# Fitting a minibinder to a bacterial zinc finger protein

A cysteine, the second of a back-to-back pair, sits in a loop of our target, a DksA/TraR C4-type zinc finger domain-containing protein from Pseudoalteromonas. That loop and the neighboring helices form the site for a 67-residue minibinder with two helices.

The target sequence: MNENLLNQCQLKLADELAHIRVSFIEDLKTNSNPVTSQLAEMLEQTSPADWIDSIDDKICPSQFPNYTRLVQIEAAMCQIDIGQFGFCCDCEKEIEVELLNQDPTTQRCKSCQSKALQKL

The starting binder: MSIEELEVIVNTLRGLMQGIQYSLRFAKDLGLTRADREALRAEFIALKPIYDVYRAEFEAKERARNN

Co-folded model of the target and the binder:
């Protein structure tokens, strides 16, 4: 992995994470539901790193696309922490730079992604 | 240690590390807590240098046999 590419992806992930955290809190507050309003207040008093555990089963993920993205971003950042960011989860080869530039949470290289689609 | 024994060790460690990566990538779908994720990260970080040593030894013996 090129160190400059890794740094660029890490910055993109951190920037998007900051925006997604704000947008998700806004989603919970505008939902006009006592449960999500109380959850929003609790999360504002909680470290953002603990939000996924704190949320548990209190929301339906399909109603909150920003929550789904939050989970994806944190998974990608975990791959950075263990030195495995940018490697395909199927073949262990490096994921193409163009795919990581489009979406730094990409988990499969172009070839393995194509093979998965052809198995339909 | 023989090349065949090294191959078994390398493949076993790779499988364990791949399983840990799968668990970390899909942790929310698997219901893993933050503590579970931290334990898996630590296990992966501990296994990686062990795997790298055995993989390097296997590849060196493979090169020597092929020359």
């Amino acid at each position: 992995m090129n160190e400059n590419l890794l740094n660029q992806c890490q910055l993109k992930l951190a920037d998007e994470l900051a925006h997604i955290r704000v947008s998700f809190i806004e989603d919970l507050k505008t939902n006009s539901n006592p449960v999500t309003s109380q959850l929003a207040e609790m999360l504002e008093q909680t470290s953002p790193a603990d939000w996924i555990d704190s949320i548990d089963d209190k929301i339906c993920p399909s109603q909150f696309p920003n929550y789904t993205r939050l989970v994806q971003i944190e998974a990608a950042m975990c791959q950075i922490d263990i030195g495995q960011f940018g490697f395909c989860c199927d073949c262990e080869k490096e994921i193409e730079v163009e795919l990581l530039n489009q979406d730094p949470t990409t988990q499969r290289c172009k070839s393995c992604q194509s093979k998965a689609l052809q198995k339909l | 240690m023989s090349i065949e024994e090294l191959e078994v060790i390398v493949n076993t460690l790779r499988g364990l590390m791949q399983g840990i990566q799968y668990s970390l990538r899909f942790a929310k779908d698997l219901g893993l807590t933050r503590a579970d994720r931290e334990a898996l990260r630590a296990e992966f970080i501990a296994l990686k240098p062990i795997y790298d040593v055995y993989r390097a030894e296997f590849e060196a013996k493979e090169r020597a046999r092929n020359n």

Every structure and verdict here is a model's prediction, and nothing is measured in a lab. Each candidate makes one edit to the best design so far, and the edit carries forward only if the candidate ranks higher.

## Around the end of helix 1 and along helix 2

The starting design has no reliable pose, so Ala27, on the binder's helix 1, has no contacts we can trust. What's the effect of Ala27Met on binding?

Prediction: Positive, and the edit is kept. Met27 lightly brushes the target's Ile52, Val71 and Ala75. A larger nonpolar side chain probably reaches this greasy patch more easily than alanine does.

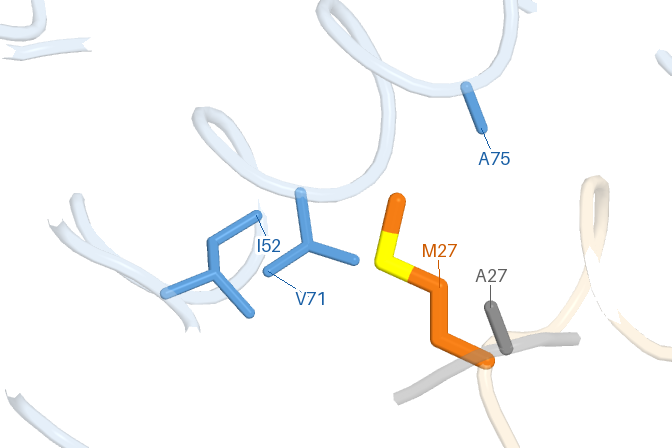
Ala27Met beside target Ile52, Val71 and Ala75, with the old side chain in gray, the new one in orange and target residues in blue. Only one of the repeated predictions is pictured each time, with dashes for its possible hydrogen bonds; a bond that most other predictions lack is treated as absent in the text.

Arg37, on the binder's helix 2, forms a salt bridge with target Asp53. Would Arg37Asn lose grip on the target?

Prediction: No, its grip stays about the same, and Arg37 remains. Asn37 only grazes target Cys78, but binder Arg34 now rests against target Ala49 and binder Arg41 pairs with target Asp81. These gains may offset the lost bridge.

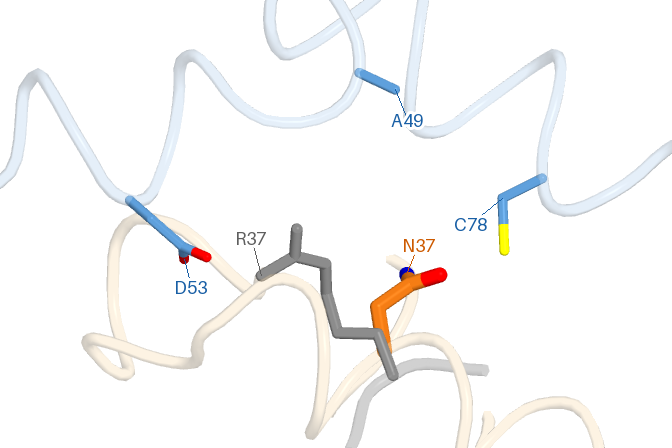
Arg37Asn with target Ala49, Asp53 and Cys78.

Farther along helix 2, Tyr51 has no steady contact with the target at this stage. Does Tyr51Phe improve binding?

Prediction: No, it's roughly neutral, so tyrosine stays. Phe51 finds no lasting partner either, which suggests that the missing hydroxyl contributes little in this design.

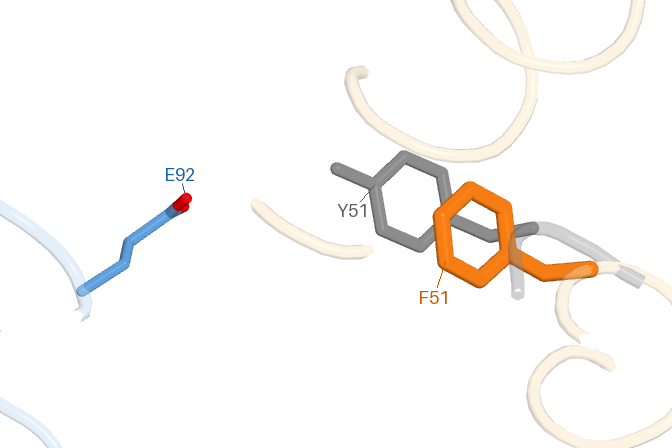
Tyr51Phe with target Glu92.

Back on helix 1, Gln21 hydrogen-bonds to target Gln79. Is Gln21Arg a good idea or a bad idea for binding?

Prediction: Bad idea; binding drops, and the edit is discarded. The model can no longer place the binder with confidence. Arginine is longer, charged and unable to accept a hydrogen bond with its side chain, so it may be a poor substitute beside Gln79.

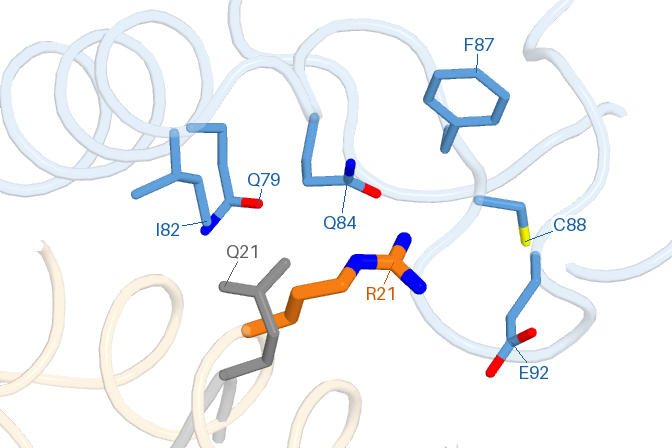
Gln21Arg among target residues including Gln79, Ile82, Gln84 and Phe87.

Binder Met27 sits at the fringe of target Ile52, Val71 and Ala75. What does Met27Pro do to binding?

Prediction: Neutral, and Met27 is retained. Pro27 keeps a faint contact with Val71. Proline usually disrupts helices, and the contacts don't explain why it is tolerated here.

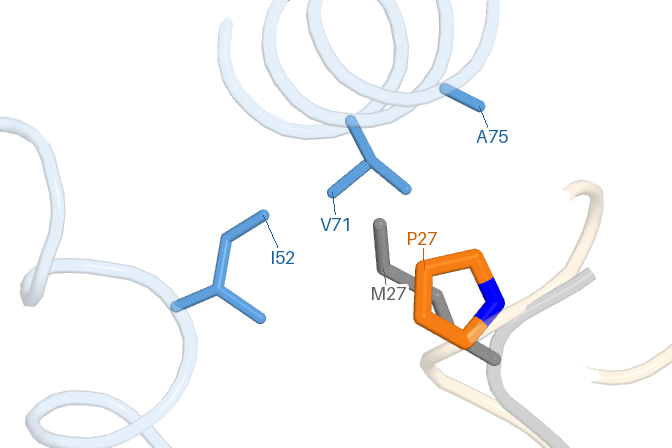
Met27Pro with target Ile52, Val71 and Ala75.

Next door, binder Phe26 just reaches target Cys89. Would Phe26Pro loosen the binder's hold?

Prediction: Yes, its hold loosens, so Phe26 stays. No dependable pose emerges. Proline removes both the aromatic ring and a backbone hydrogen bond donor that supports the helix, and either loss could be responsible.

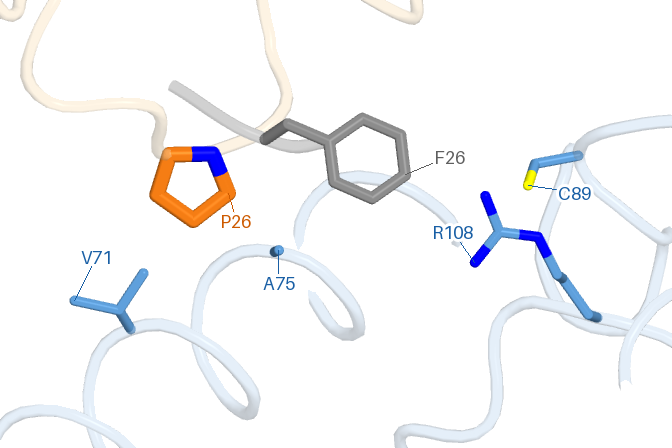
Phe26Pro laid onto the earlier design's pose, with target Val71, Ala75, Cys89 and Arg108.

## The connecting loop and the face of helix 1

Leu32, in the loop between the binder's helices, makes glancing contact with target Asp53. Does Leu32Tyr improve binding?

Prediction: No, it makes little difference, and leucine remains. Tyr32 meets Asp53 just as lightly, so the ring and hydroxyl seem to find nothing new to hold.

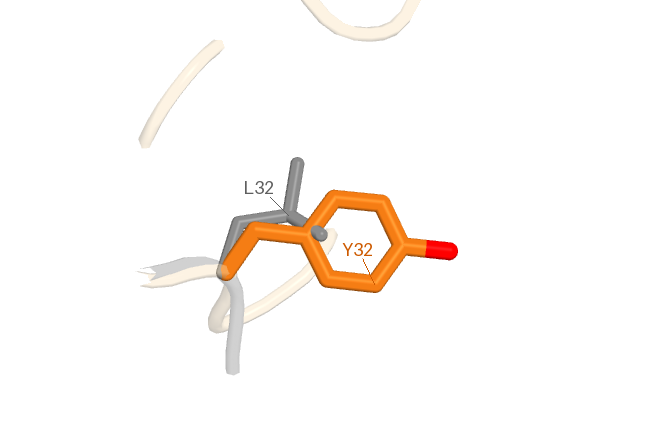
Leu32Tyr, with no target residue close enough to be drawn.

On helix 1, Leu24 nestles against target Cys78. Leu24Val: good idea or bad idea?

Prediction: Bad idea; binding drops sharply, and Leu24 stays. The binder's placement becomes uncertain. Valine is also nonpolar, but it is shorter and branches next to the backbone, so it may both fall short of Cys78 and weaken the helix.

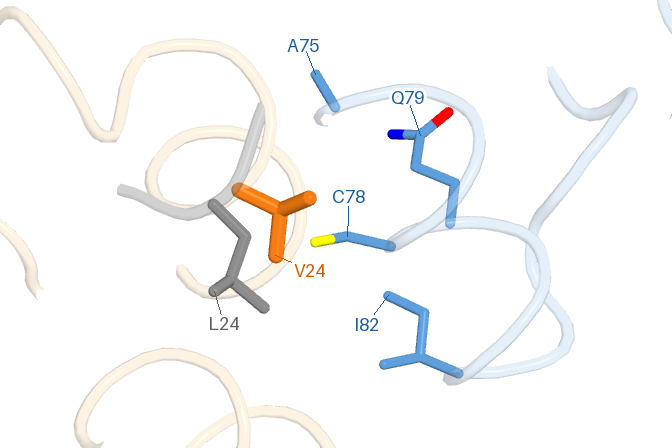
Leu24Val with target Ala75, Cys78, Gln79 and Ile82.

Binder Arg25 lies against the target's Gln79, Cys89 and Gln107, and hydrogen-bonds to Gln79, Gln107 and the backbone of Phe87. What's the effect of Arg25Glu on binding?

Prediction: Strongly positive, making this the best design so far. Glu25 still leans on Gln107 and forms a salt bridge with target Arg108. Elsewhere, binder Gln18 gains hydrogen bonds to the backbone of target Cys89 and Asp90, and binder Tyr22 settles against Cys89.

The likely explanation is charge. For all its contacts, arginine puts a positive group near the target's positive Arg108. Glutamate offers attraction instead, which may let helix 1 sit better along the cysteine loop.

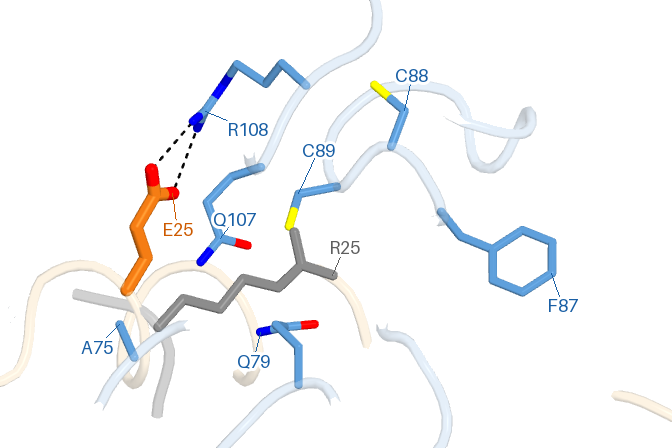
Arg25Glu among target residues including Gln79, Cys89, Gln107 and Arg108.

## From the target's Ile82 to its cysteine loop

Phe44, on helix 2, rests on target Ile82 and Gln84. Would Phe44Tyr lose grip?

Prediction: No, its grip is much the same, and Phe44 remains. Tyr44 preserves the packing and adds a hydrogen bond to Gln84. That bond may simply replace one with water, for little net gain.

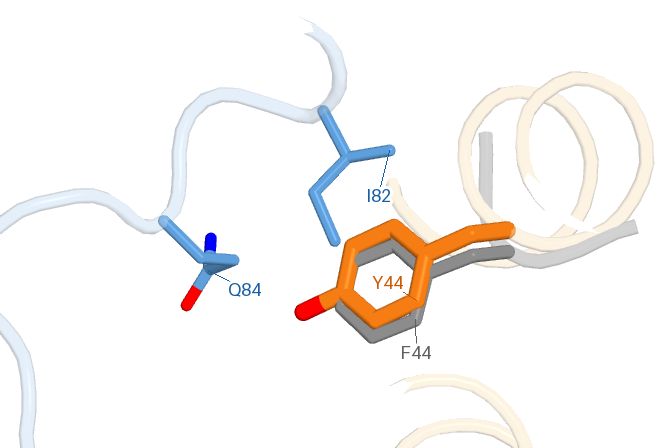
Phe44Tyr with target Ile82 and Gln84.

Binder Gln18 hydrogen-bonds to the backbone of target Cys89 and Asp90. Does Gln18Arg improve binding?

Prediction: No, it makes binding worse, so glutamine stays. Arg18 lies against Asp90 and bonds to its backbone, but the link to Cys89 is gone. Glutamine's compact amide probably fits this stretch of backbone better, even though the loop is acidic.

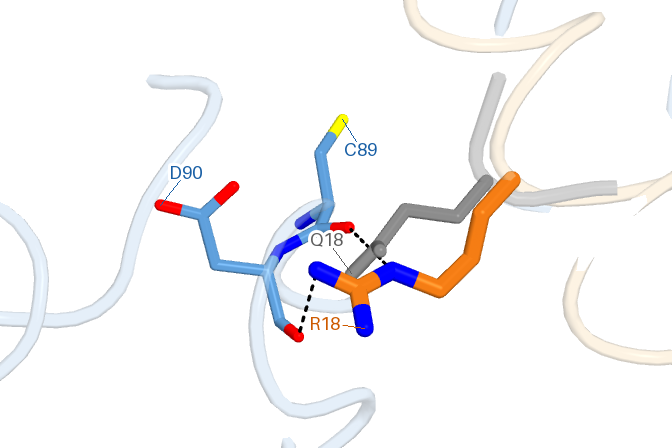
Gln18Arg with target Cys89 and Asp90.

Arg55, far along helix 2, has no consistent partner on the target. Is Arg55Asn a good idea or a bad one?

Prediction: Neither, really. Binding holds steady, and the edit is not kept. Asn55 has no consistent partner either, so this position appears to lie outside the working interface.

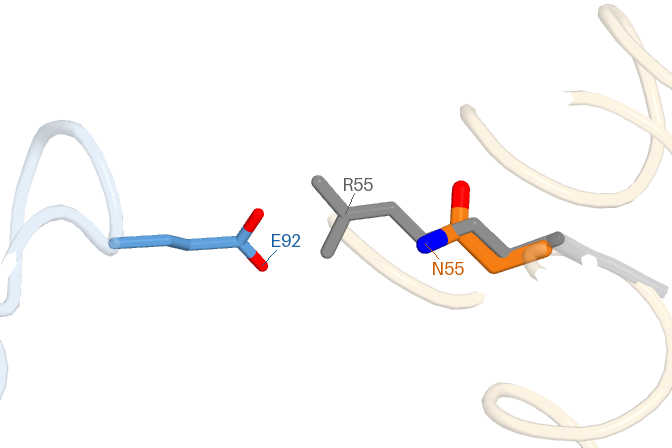
Arg55Asn with target Glu92.

## The target's acidic side chains

Binder Arg37 still pairs with target Asp53. What's the effect of Arg37Glu?

Prediction: Strongly negative, and Arg37 stays. The model finds no convincing arrangement for the complex. Since uncharged asparagine is tolerated here in an earlier design, the likely problem is repulsion between glutamate and Asp53, more than the missing salt bridge.

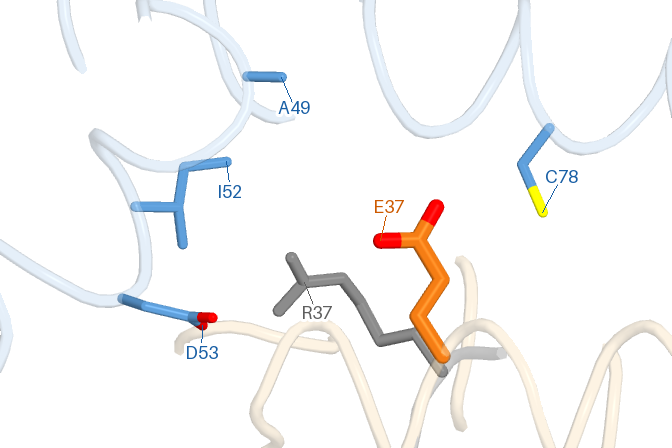
Arg37Glu with target Ala49, Ile52, Asp53 and Cys78.

One helical turn away, binder Arg41 lies across target Cys78, Asp81 and Ile82, forming a salt bridge with Asp81. Would Arg41Lys lose grip on the target?

Prediction: No, its grip tightens considerably, and the edit carries forward. Lys41 keeps the same contacts, while binder Lys28 gains a salt bridge with target Asp57 and a hydrogen bond to the backbone of target Asp56. The slimmer lysine may let the whole binder seat differently, though the contacts at position 41 alone don't explain the gain.

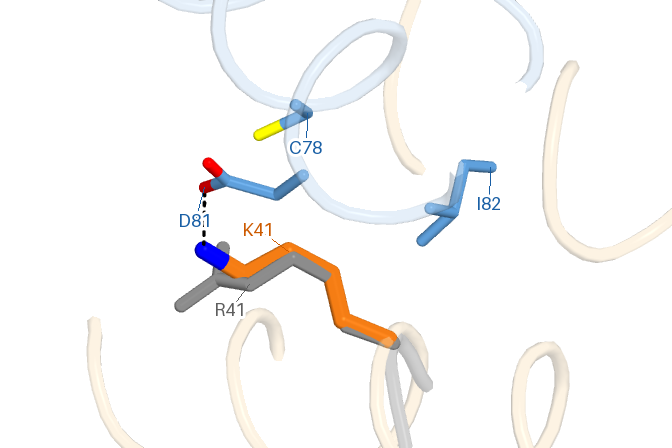
Arg41Lys with target Cys78, Asp81 and Ile82.

Binder Lys41 now covers that patch and supplies the bridge to target Asp81. Does Lys41His improve binding?

Prediction: No, it makes binding much worse, so lysine stays. His41 touches target Asp81 and Ile82 and bonds to the Asp81 backbone, but loses the salt bridge and the Cys78 contact. Binder Lys28 also loses its bridge to target Asp57. Short and mostly uncharged, histidine probably lacks the reach and charge that lysine and arginine share.

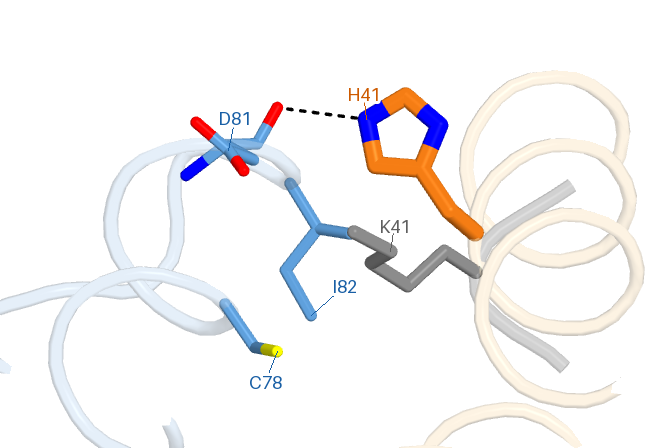
Lys41His with target Cys78, Asp81 and Ile82.

On helix 1, Arg14 lies against target Glu92 and forms a salt bridge with it. Arg14Lys: good idea or bad idea?

Prediction: Neither; binding hardly moves, and Arg14 remains. Lys14 preserves the bridge, suggesting that either positive side chain serves. Meanwhile, binder Lys28 trades its bonds to target Asp56 and Asp57 for contact with target Pro61, so those bonds may not be the whole reason Arg41Lys ranks so well.

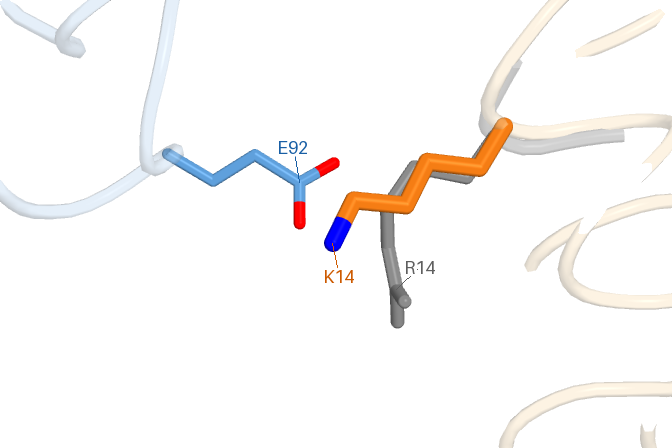
Arg14Lys with target Glu92.

## The patch at the target's Ile82 and Gln84

The ring of binder Phe44 still covers target Ile82 and Gln84. What's the effect of Phe44Ser on binding?

Prediction: Strongly negative, and the edit is dropped. Ser44 touches Ile82 but no longer Gln84. On helix 1, Gln18 leaves the backbone of target Cys89 and Asp90 for target Glu92, and the hydrogen bond from binder Gln21 to target Gln79 now comes from its backbone instead of its side chain. The ring may act as a prop that keeps both helices in position.

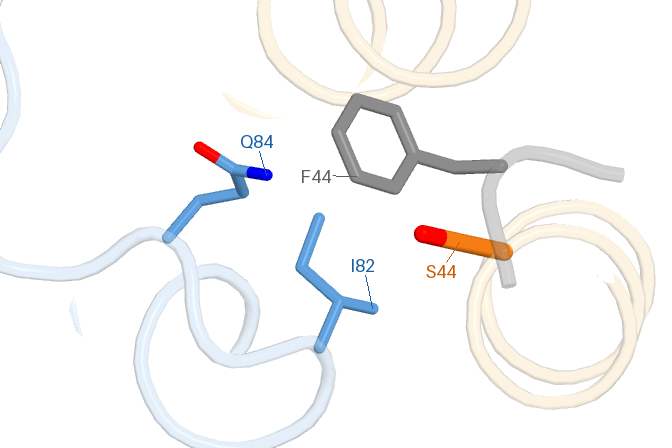
Phe44Ser with target Ile82 and Gln84.

With Phe44 against the same target residues, Phe44Tyr comes up again, this time in a binder carrying Lys41. Would this candidate lose grip?

Prediction: No, its grip stays about the same, and phenylalanine is retained. Tyr44 again keeps the packing and bonds to target Gln84, while binder Lys28 loses its hydrogen bond to the backbone of target Asp56. Taken with the serine result, this points to the ring as the useful feature.

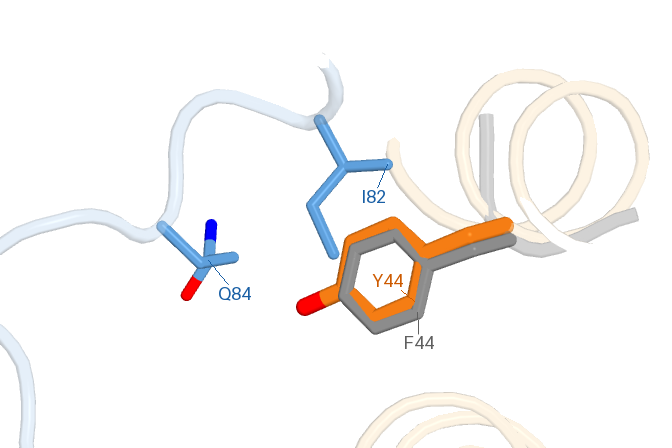
Phe44Tyr beside target Ile82 and Gln84.

## The whole interface

The best design overall carries Ala27Met, Arg25Glu and Arg41Lys. It ranks far above the start, and its interface is predicted with confidence.

Its sequence: MSIEELEVIVNTLRGLMQGIQYSLEFMKDLGLTRADREALKAEFIALKPIYDVYRAEFEAKERARNN

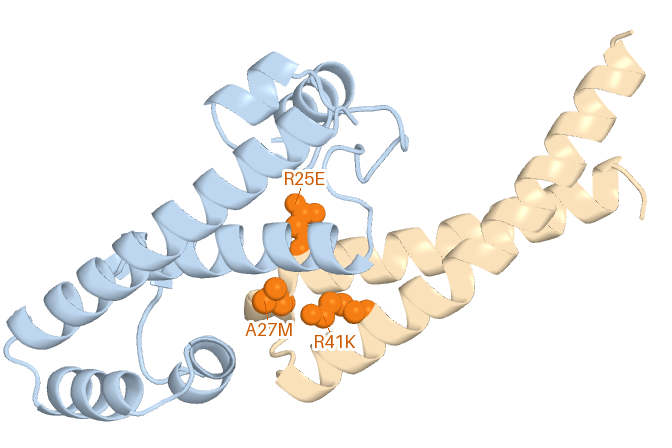
The final complex, with the target in pale blue, the binder in pale orange and the side chains that differ from the start as orange spheres.

On helix 1, the predictions favor glutamines at positions 18 and 21, bonding to the target's cysteine loop and Gln79, and glutamate at 25, facing target Arg108. They also favor leucine at 24 against target Cys78, and methionine over alanine at 27, which ends up against target Glu74 and Ala75. Arginine or lysine at 14 suits target Glu92.

On helix 2, they favor lysine at 41 to span target Cys78, Asp81 and Ile82, and an aromatic ring at 44 over target Ile82 and Gln84. Arginine at 37 pairs with target Asp53, although asparagine is tolerated in an earlier design.

The binder's Tyr22, Lys28, Arg34 and Ile45 also contact the target in the final model, but no candidate tests them. Positions 32, 51 and 55 accept the edits tried, though Tyr51 bonds to target Glu92 in the final model and could matter more there.

The predictions count against a negative charge at binder position 37, arginine at 18, 21 or 25, valine at 24, proline at 26, histidine at 41 and serine at 44. The site is largely acidic, yet they favor matching each charge to its local partner, with enough nonpolar bulk to reach the target's helix around Cys78 and Ile82.